# Designing a minibinder for an ArsR/SmtB family transcription factor

The target is an ArsR/SmtB family transcription factor from Photobacterium.

Target sequence: MNTEQATTLFDSLSSGVRLDAWRLLVKAGFEGKVAGEMAREMDIAPNALSFHLKAMLHAGLVSVEQQGRFQRYRANIPVMMDLIAYLTENCCAGETDTECHPDKLSACCPDNRSKRN

Starting binder sequence: SMSIEEIEEAIELIEILMKRLEKQKKFAERVLKNNPDLSDKQKKMLKILILLIESLQEFFEKQKKKLEKEKKKLSS

Predicted structure:
């Protein structure tokens, strides 16, 4: 995983709707959940949820399976594990608390750019 | 269908992954606690990261419970 991939994934999850959809799919487990069921449980218009689910699909956060007329979405657990590992790499690789720095977060958060005017 | 041995191996793997997630969560919590000068955007990113880690811990805990139930059925 690289900075561009991590930024794309994290930007997708920075929406309240997409974060709620992600958490709902995680609760559903490997079975996932049909988009219509998600819209009803989230109390959101199906077309609005569809827009967000397509963005998450494009980012790689979820997968979709066509089941007849229905679309079943599943959380991409391996991708999320990779994102978390990427963002916490120095802490996990350094093996001591004193070597843990937020440097990976600066790649996903441009506020830390040193040459900003 | 999984054998009892395969179920035990899967539970062991889940426990390893959950310990890793706990270390990663503690890292994010320490950064948030020990760096009060972080920007609002950086703080929001850390809070979202912690929520994502917690969601995965809940997922793996649920999978572990399913495997434990299956092991119990096969042992009876």
């Amino acid at each position: 995983m690289n900075t561009e991939q991590a930024t794309t994934l994290f930007d997708s999850l920075s929406s309240g709707v997409r974060l709620d959809a992600w958490r709902l799919l995680v609760k559903a487990g490997f079975e996932g959940k049909v988009a219509g069921e998600m819209a009803r449980e989230m109390d959101i218009a199906p077309n609005a949820l569809s827009f967000h689910l397509k963005a998450m699909l494009h980012a790689g956060l979820v997968s979709v399976e066509q089941q007849g007329r229905f679309q079943r979405y599943r959380a991409n657990i391996p991708v999320m594990m990779d994102l978390i590992a990427y963002l916490t790499e120095n802490c996990c690789a350094g093996e001591t608390d004193t070597e843990c720095h937020p440097d990976k977060l600066s790649a996903c958060c441009p506020d830390n750019r040193s040459k900003r005017n | 269908s999984m054998s009892i041995e395969e179920i035990e191996e899967a539970i062991e793997l889940i426990e390893i992954l959950m310990k890793r997630l706990e270390k990663q969560k503690k890292f994010a919590e320490r950064v948030l606690k020990n760096n009060p000068d972080l920007s609002d955007k950086q703080k929001k990113m850390l809070k979202i990261l912690i929520l994502l880690i917690e969601s995965l811990q809940e997922f793996f805990e649920k999978q572990k419970k399913k495997l434990e139930k299956e092991k119990k059925k096969l042992s009876s």

All structures here are computed, and the effects on binding are predictions that no experiment has checked.

## Along the binder's second helix

Q: Round 1 makes the substitution Q42H in the binder's second helix. What does histidine change?

A: Predicted affinity is about the same, and the starting design remains the incumbent. Neither side chain makes steady contact with the target, which probably explains the indifference.

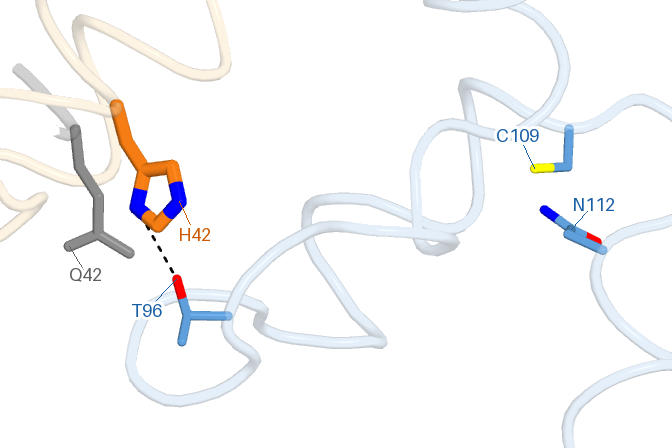
Q42H, with the old side chain in gray, the new one in orange, and target T96, C109 and N112 in blue. Each close-up shows one of several predicted models, with close polar atoms joined by dashes; a bond that most other predictions lack is treated as absent in the text.

Q: Round 2 tries F60L, farther along that helix. How does leucine compare with phenylalanine?

A: It is predicted to weaken binding, so F60 stays. The ring rests against target M81, whereas leucine finds no lasting partner and the binder shifts. The ring's reach may help hold the binder in place.

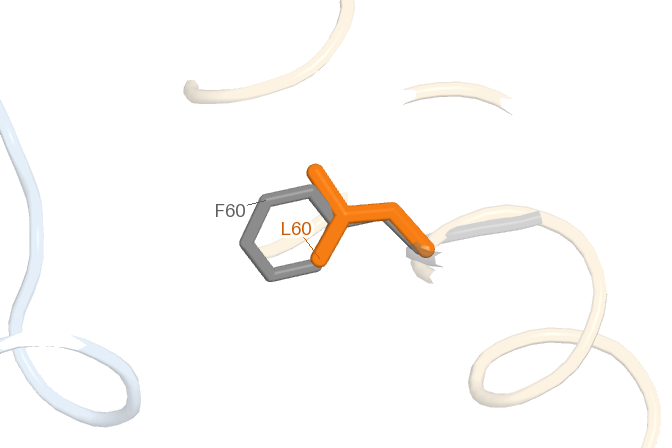
F60L, with the old binder superimposed on the new pose.

Q: What follows in round 3 when F59Q makes the neighboring position polar?

A: Predicted affinity decreases, and F59 is retained. Phenylalanine covers target V26, G29, F30 and I77, while glutamine keeps only V26. Binder Q63 also loses target F30. A flexible amide seems a poor match for this nonpolar patch.

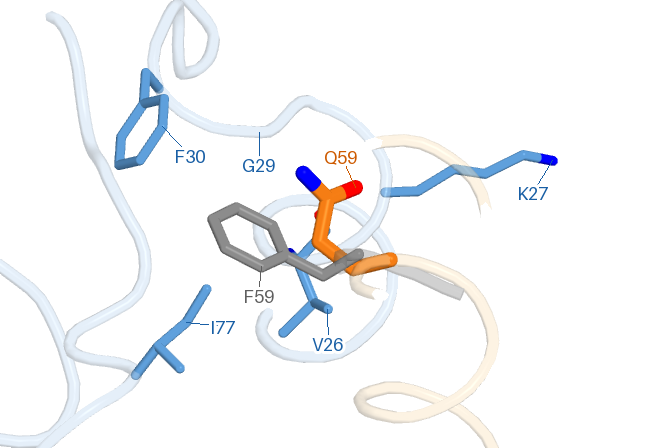
F59Q beside target V26, K27, G29, F30 and I77.

Q: Round 4 shortens a side chain in the middle of the second helix with L52A. What is the effect?

A: The substitution is predicted to improve binding and joins the incumbent. Leucine lies against target L13 and M80; alanine meets W22 instead. Binder L51 now touches target R23, binder S55 hydrogen-bonds to that arginine, and binder L56 trades target M80, M81 and I84 for W22. The small methyl group plausibly lets the helix settle toward W22 and R23.

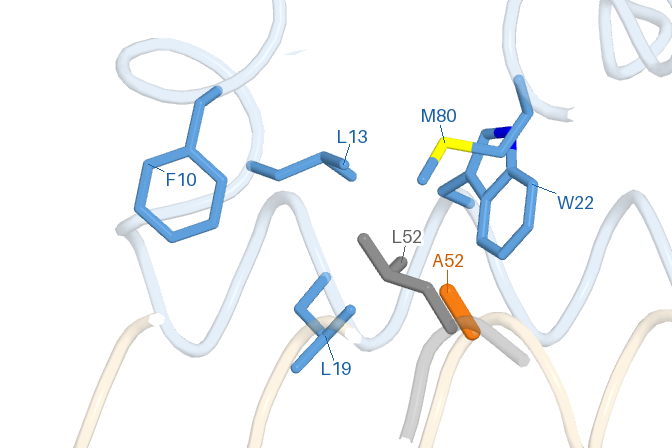
L52A among target F10, L13, L19, W22 and M80.

## The patches around target P102 and L19

Q: Round 5 puts V31Q into the binder's first helix. How does the design respond?

A: Predicted affinity hardly moves, and V31 stays. Valine sits against target P102, while glutamine only grazes target L105. Binder K41 and L46 also lose target C109 and L105, respectively, suggesting that these contacts contribute little.

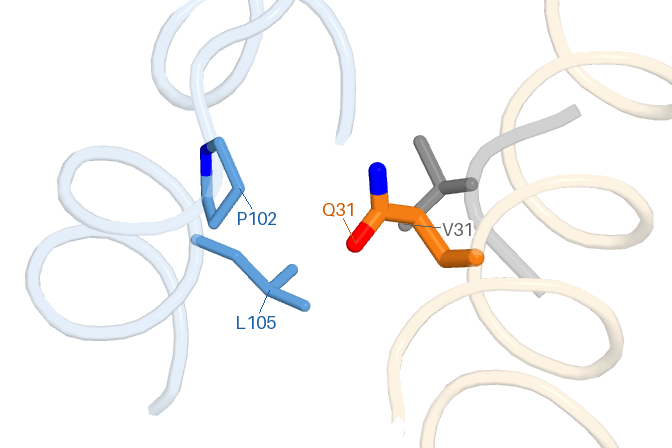
V31Q near target P102 and L105.

Q: In round 6, L51F adds an aromatic ring to the second helix. What happens?

A: Predicted affinity is far lower, and the substitution is dropped. Leucine touches target R23; phenylalanine also reaches L19, while the hydrogen bond from binder S55 to R23 disappears. The rigid ring may be hard to accommodate, though the contacts alone do not explain so large a penalty.

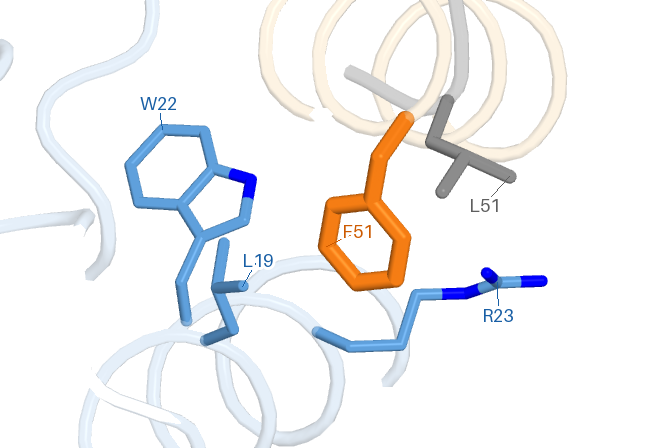
L51F with target L19, W22 and R23.

Q: Round 7 tries L51I at the same position. How does isoleucine fare?

A: Predicted binding is essentially unchanged, so L51 remains. Like phenylalanine, isoleucine touches target L19 and R23 and costs binder S55 its hydrogen bond. The previous penalty therefore more likely reflects the ring's size or shape than the missing bond.

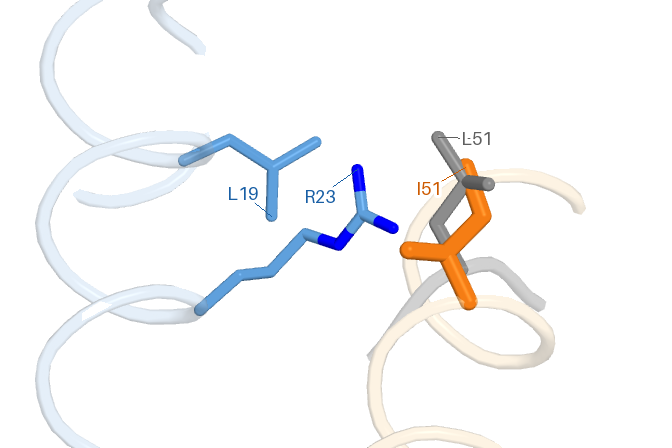
L51I with target L19 and R23.

Q: What does L38I, in the loop between the binder's helices, do in round 8?

A: It leaves predicted affinity about level and is not adopted. Leucine only brushes target P102, whereas isoleucine nestles against P102 and L105. Closer packing on this patch apparently earns little.

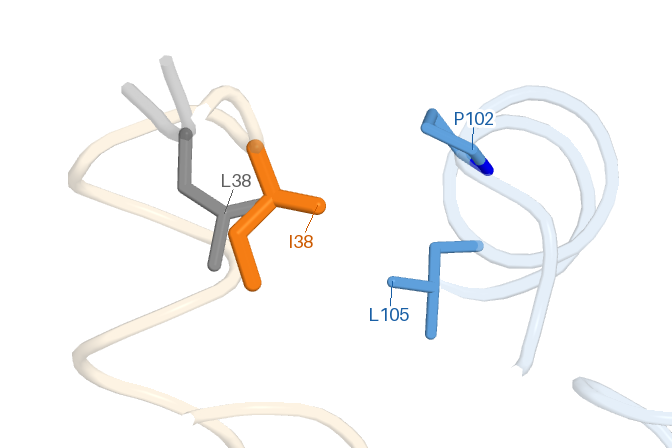
L38I next to target P102 and L105.

Q: Round 9 enlarges a second-helix side chain with I48F. What is the result?

A: The substitution is predicted to impair binding severely, and I48 stays. Isoleucine contacts target F10 and L19. Phenylalanine adds L13, S14 and S15, but binder L49 loses target L87 and binder K41 loses target C109. The ring may disturb the neighboring fit, so touching more of the target need not help.

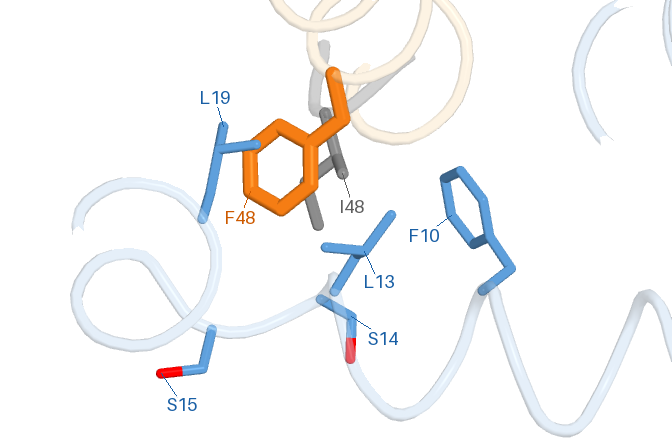
I48F among target F10, L13, S14, S15 and L19.

## From target I77 to C109

Q: Round 10 moves a side-chain branch point with L56I, also in the second helix. Does it matter?

A: Predicted affinity is similar, and the incumbent stands. Both isomers touch target W22 and I77, with isoleucine adding M81. This hydrophobic site seems to accept either shape.

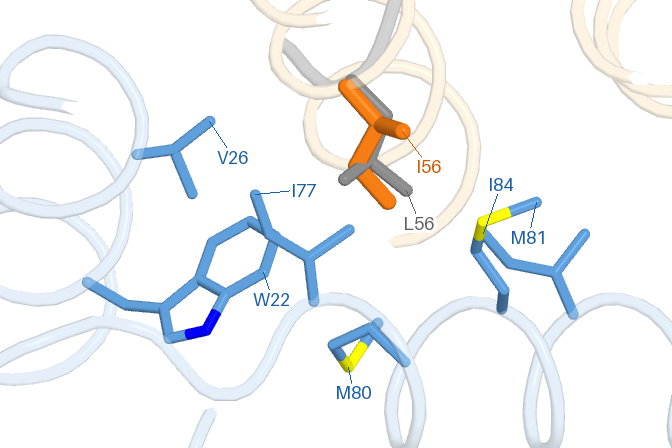
L56I with target W22, V26, I77, M80, M81 and I84.

Q: In round 11, Q24I makes a first-helix position nonpolar. How does that compare?

A: Predicted affinity is lower, so Q24 is kept. Glutamine lies along target I84 and T88, but isoleucine retains only T88, and binder L49 and I53 also lose I84. Although binder L21 gains contact with I84, glutamine's longer reach may suit this surface better than added hydrophobicity.

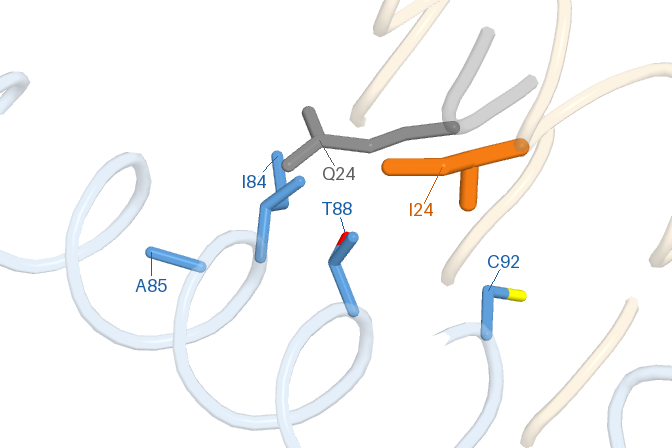
Q24I beside target I84, A85, T88 and C92.

Q: Round 12 removes a charge near the start of the second helix with K41L. What follows?

A: Predicted affinity increases, and K41L is carried forward alongside L52A. Lysine touches target C109, while leucine has no stable contact. Elsewhere, binder L38 gains target L105 as binder L46 loses it, and binder K44 reaches target S14. The benefit may be indirect, perhaps through the seating of the loop and helix; the contacts do not settle it.

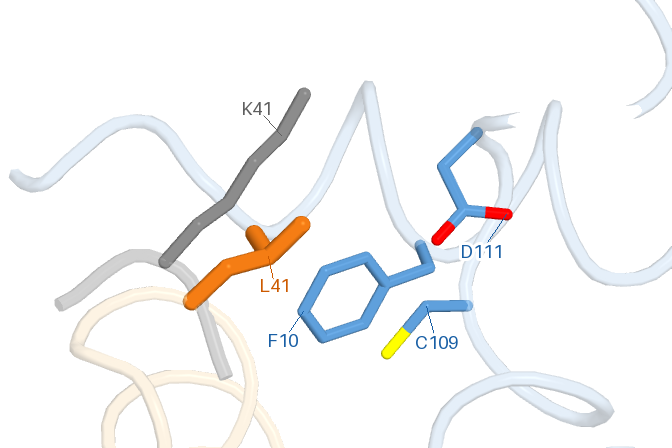
K41L near target F10, C109 and D111.

## The surface around target V26

Q: Round 13 gives the second helix a larger aromatic group with F59W. What is the effect?

A: Predicted affinity decreases sharply, and F59 stays. In the incumbent, phenylalanine contacts target G29, F30 and I77. Tryptophan exchanges G29 for V26, and binder L38 loses target L105. The indole may be too bulky to sit as phenylalanine does against the target's loop.

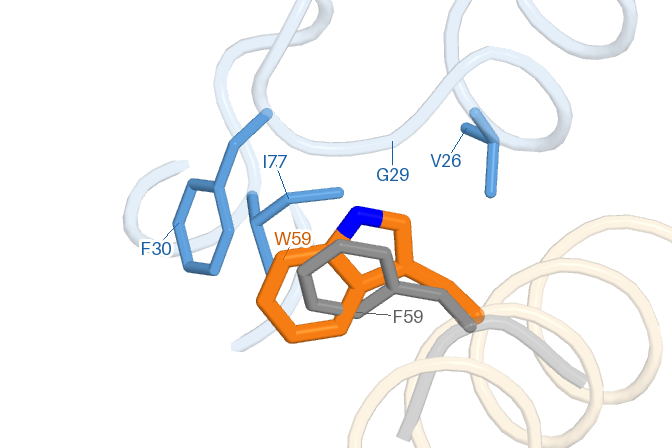
F59W with target V26, G29, F30 and I77.

Q: One helical turn away, round 14 swaps polar residues with S55N. How does asparagine do?

A: It is predicted to weaken binding greatly and is discarded. Serine hydrogen-bonds to target R23 and touches V26; asparagine touches both without the bond. Since L51I loses that bond at no clear cost, asparagine's extra bulk or different geometry probably contributes.

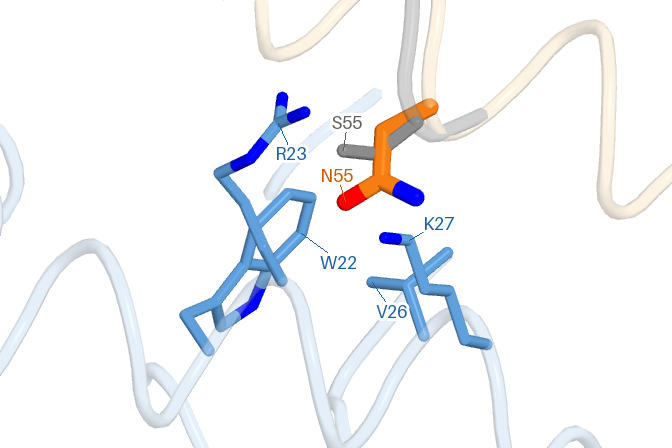
S55N beside target W22, R23, V26 and K27.

Q: Round 15 adds a hydroxyl to the ring at binder position 59 with F59Y. What changes?

A: Predicted affinity is lower, so phenylalanine remains. Tyrosine keeps target G29 and I77 and gains V26, but both it and binder Q63 lose target F30. Together with the glutamine and tryptophan results, this suggests a preference for a nonpolar ring of phenylalanine's size.

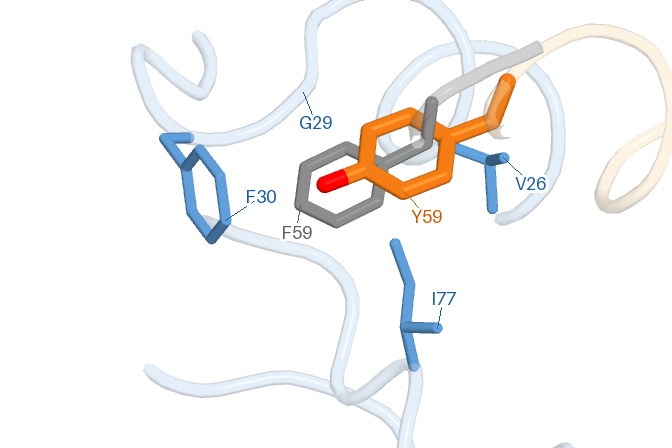
F59Y with target V26, G29, F30 and I77.

## The target's C-terminal region

Q: What comes of F27H, in the binder's first helix, in round 16?

A: Histidine is predicted to impair binding and is not kept. Phenylalanine spans target T88, C92 and C100. Histidine gives up T88, and binder I48 loses target L13. The smaller, more polar ring probably covers this patch less well.

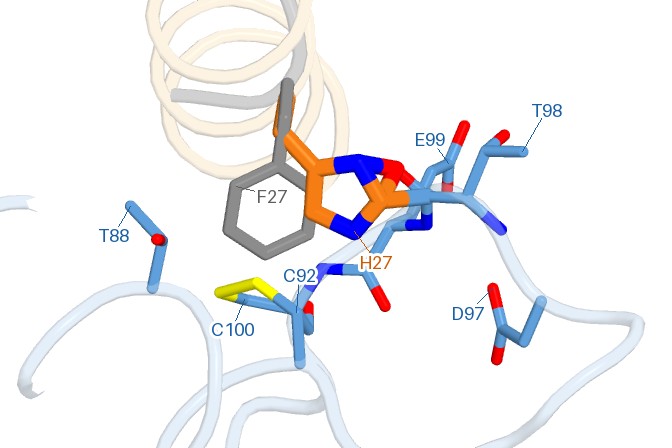
F27H among target T88, C92, D97, T98, E99 and C100.

Q: Round 17 places Q42V early in the second helix. How does valine compare?

A: Predicted affinity shows no clear change, and the incumbent stands. Glutamine here just skims target P102, S106 and C109, and valine makes no persistent contact. As with histidine, the position appears to matter little.

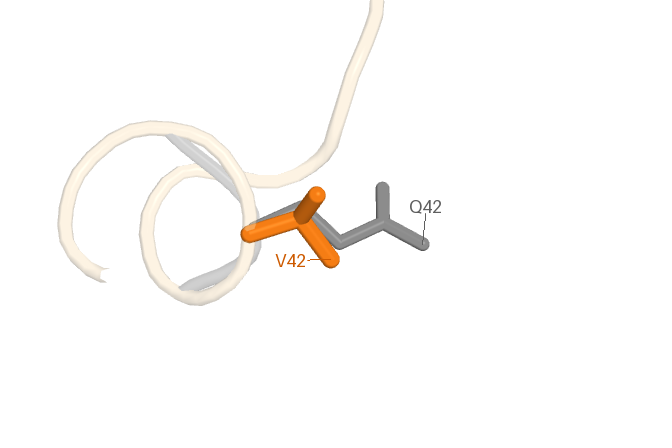
Q42V, with the old binder superimposed on the new pose.

## The whole interface

The best design combines L52A and K41L, and its predicted affinity is far higher than the starting design's. Its interface is modeled with confidence.

Final binder sequence: SMSIEEIEEAIELIEILMKRLEKQKKFAERVLKNNPDLSDLQKKMLKILILAIESLQEFFEKQKKKLEKEKKKLSS

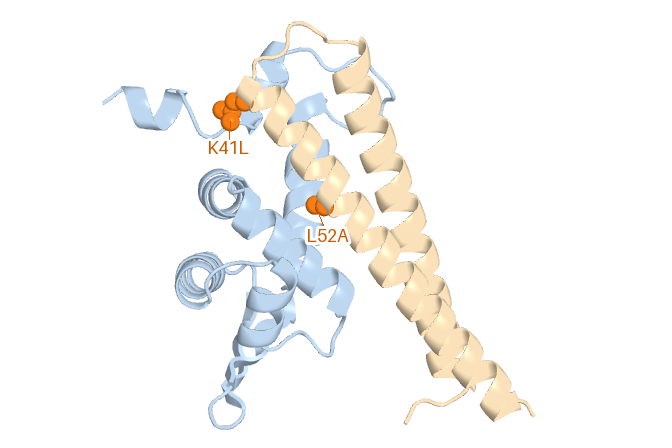
The final complex, with the target in pale blue, the binder in pale orange, and binder L41 and A52 as orange spheres.

The predictions favor a largely hydrophobic second helix with carefully sized side chains. On the binder, that means isoleucine at 48 against target F10, L13, S14 and L19; alanine at 52 against W22; and serine at 55 beside R23 and V26. Leucine or isoleucine serves at binder positions 51 and 56. Phenylalanine is preferred at 59, against target G29, F30 and I77, and at 60, against target M81.

In the first helix, they favor glutamine at 24 along target I84 and T88, and phenylalanine at 27 across target T88, C92 and C100. Leucine is preferred to lysine at binder position 41 despite lacking a steady contact, while 31, 38 and 42 tolerate the substitutions tried.

The largest predicted penalties come from added bulk at binder positions 48, 51, 55 and 59. The models also disfavor the more polar replacements at 27 and 59, leucine at 60 and isoleucine at 24.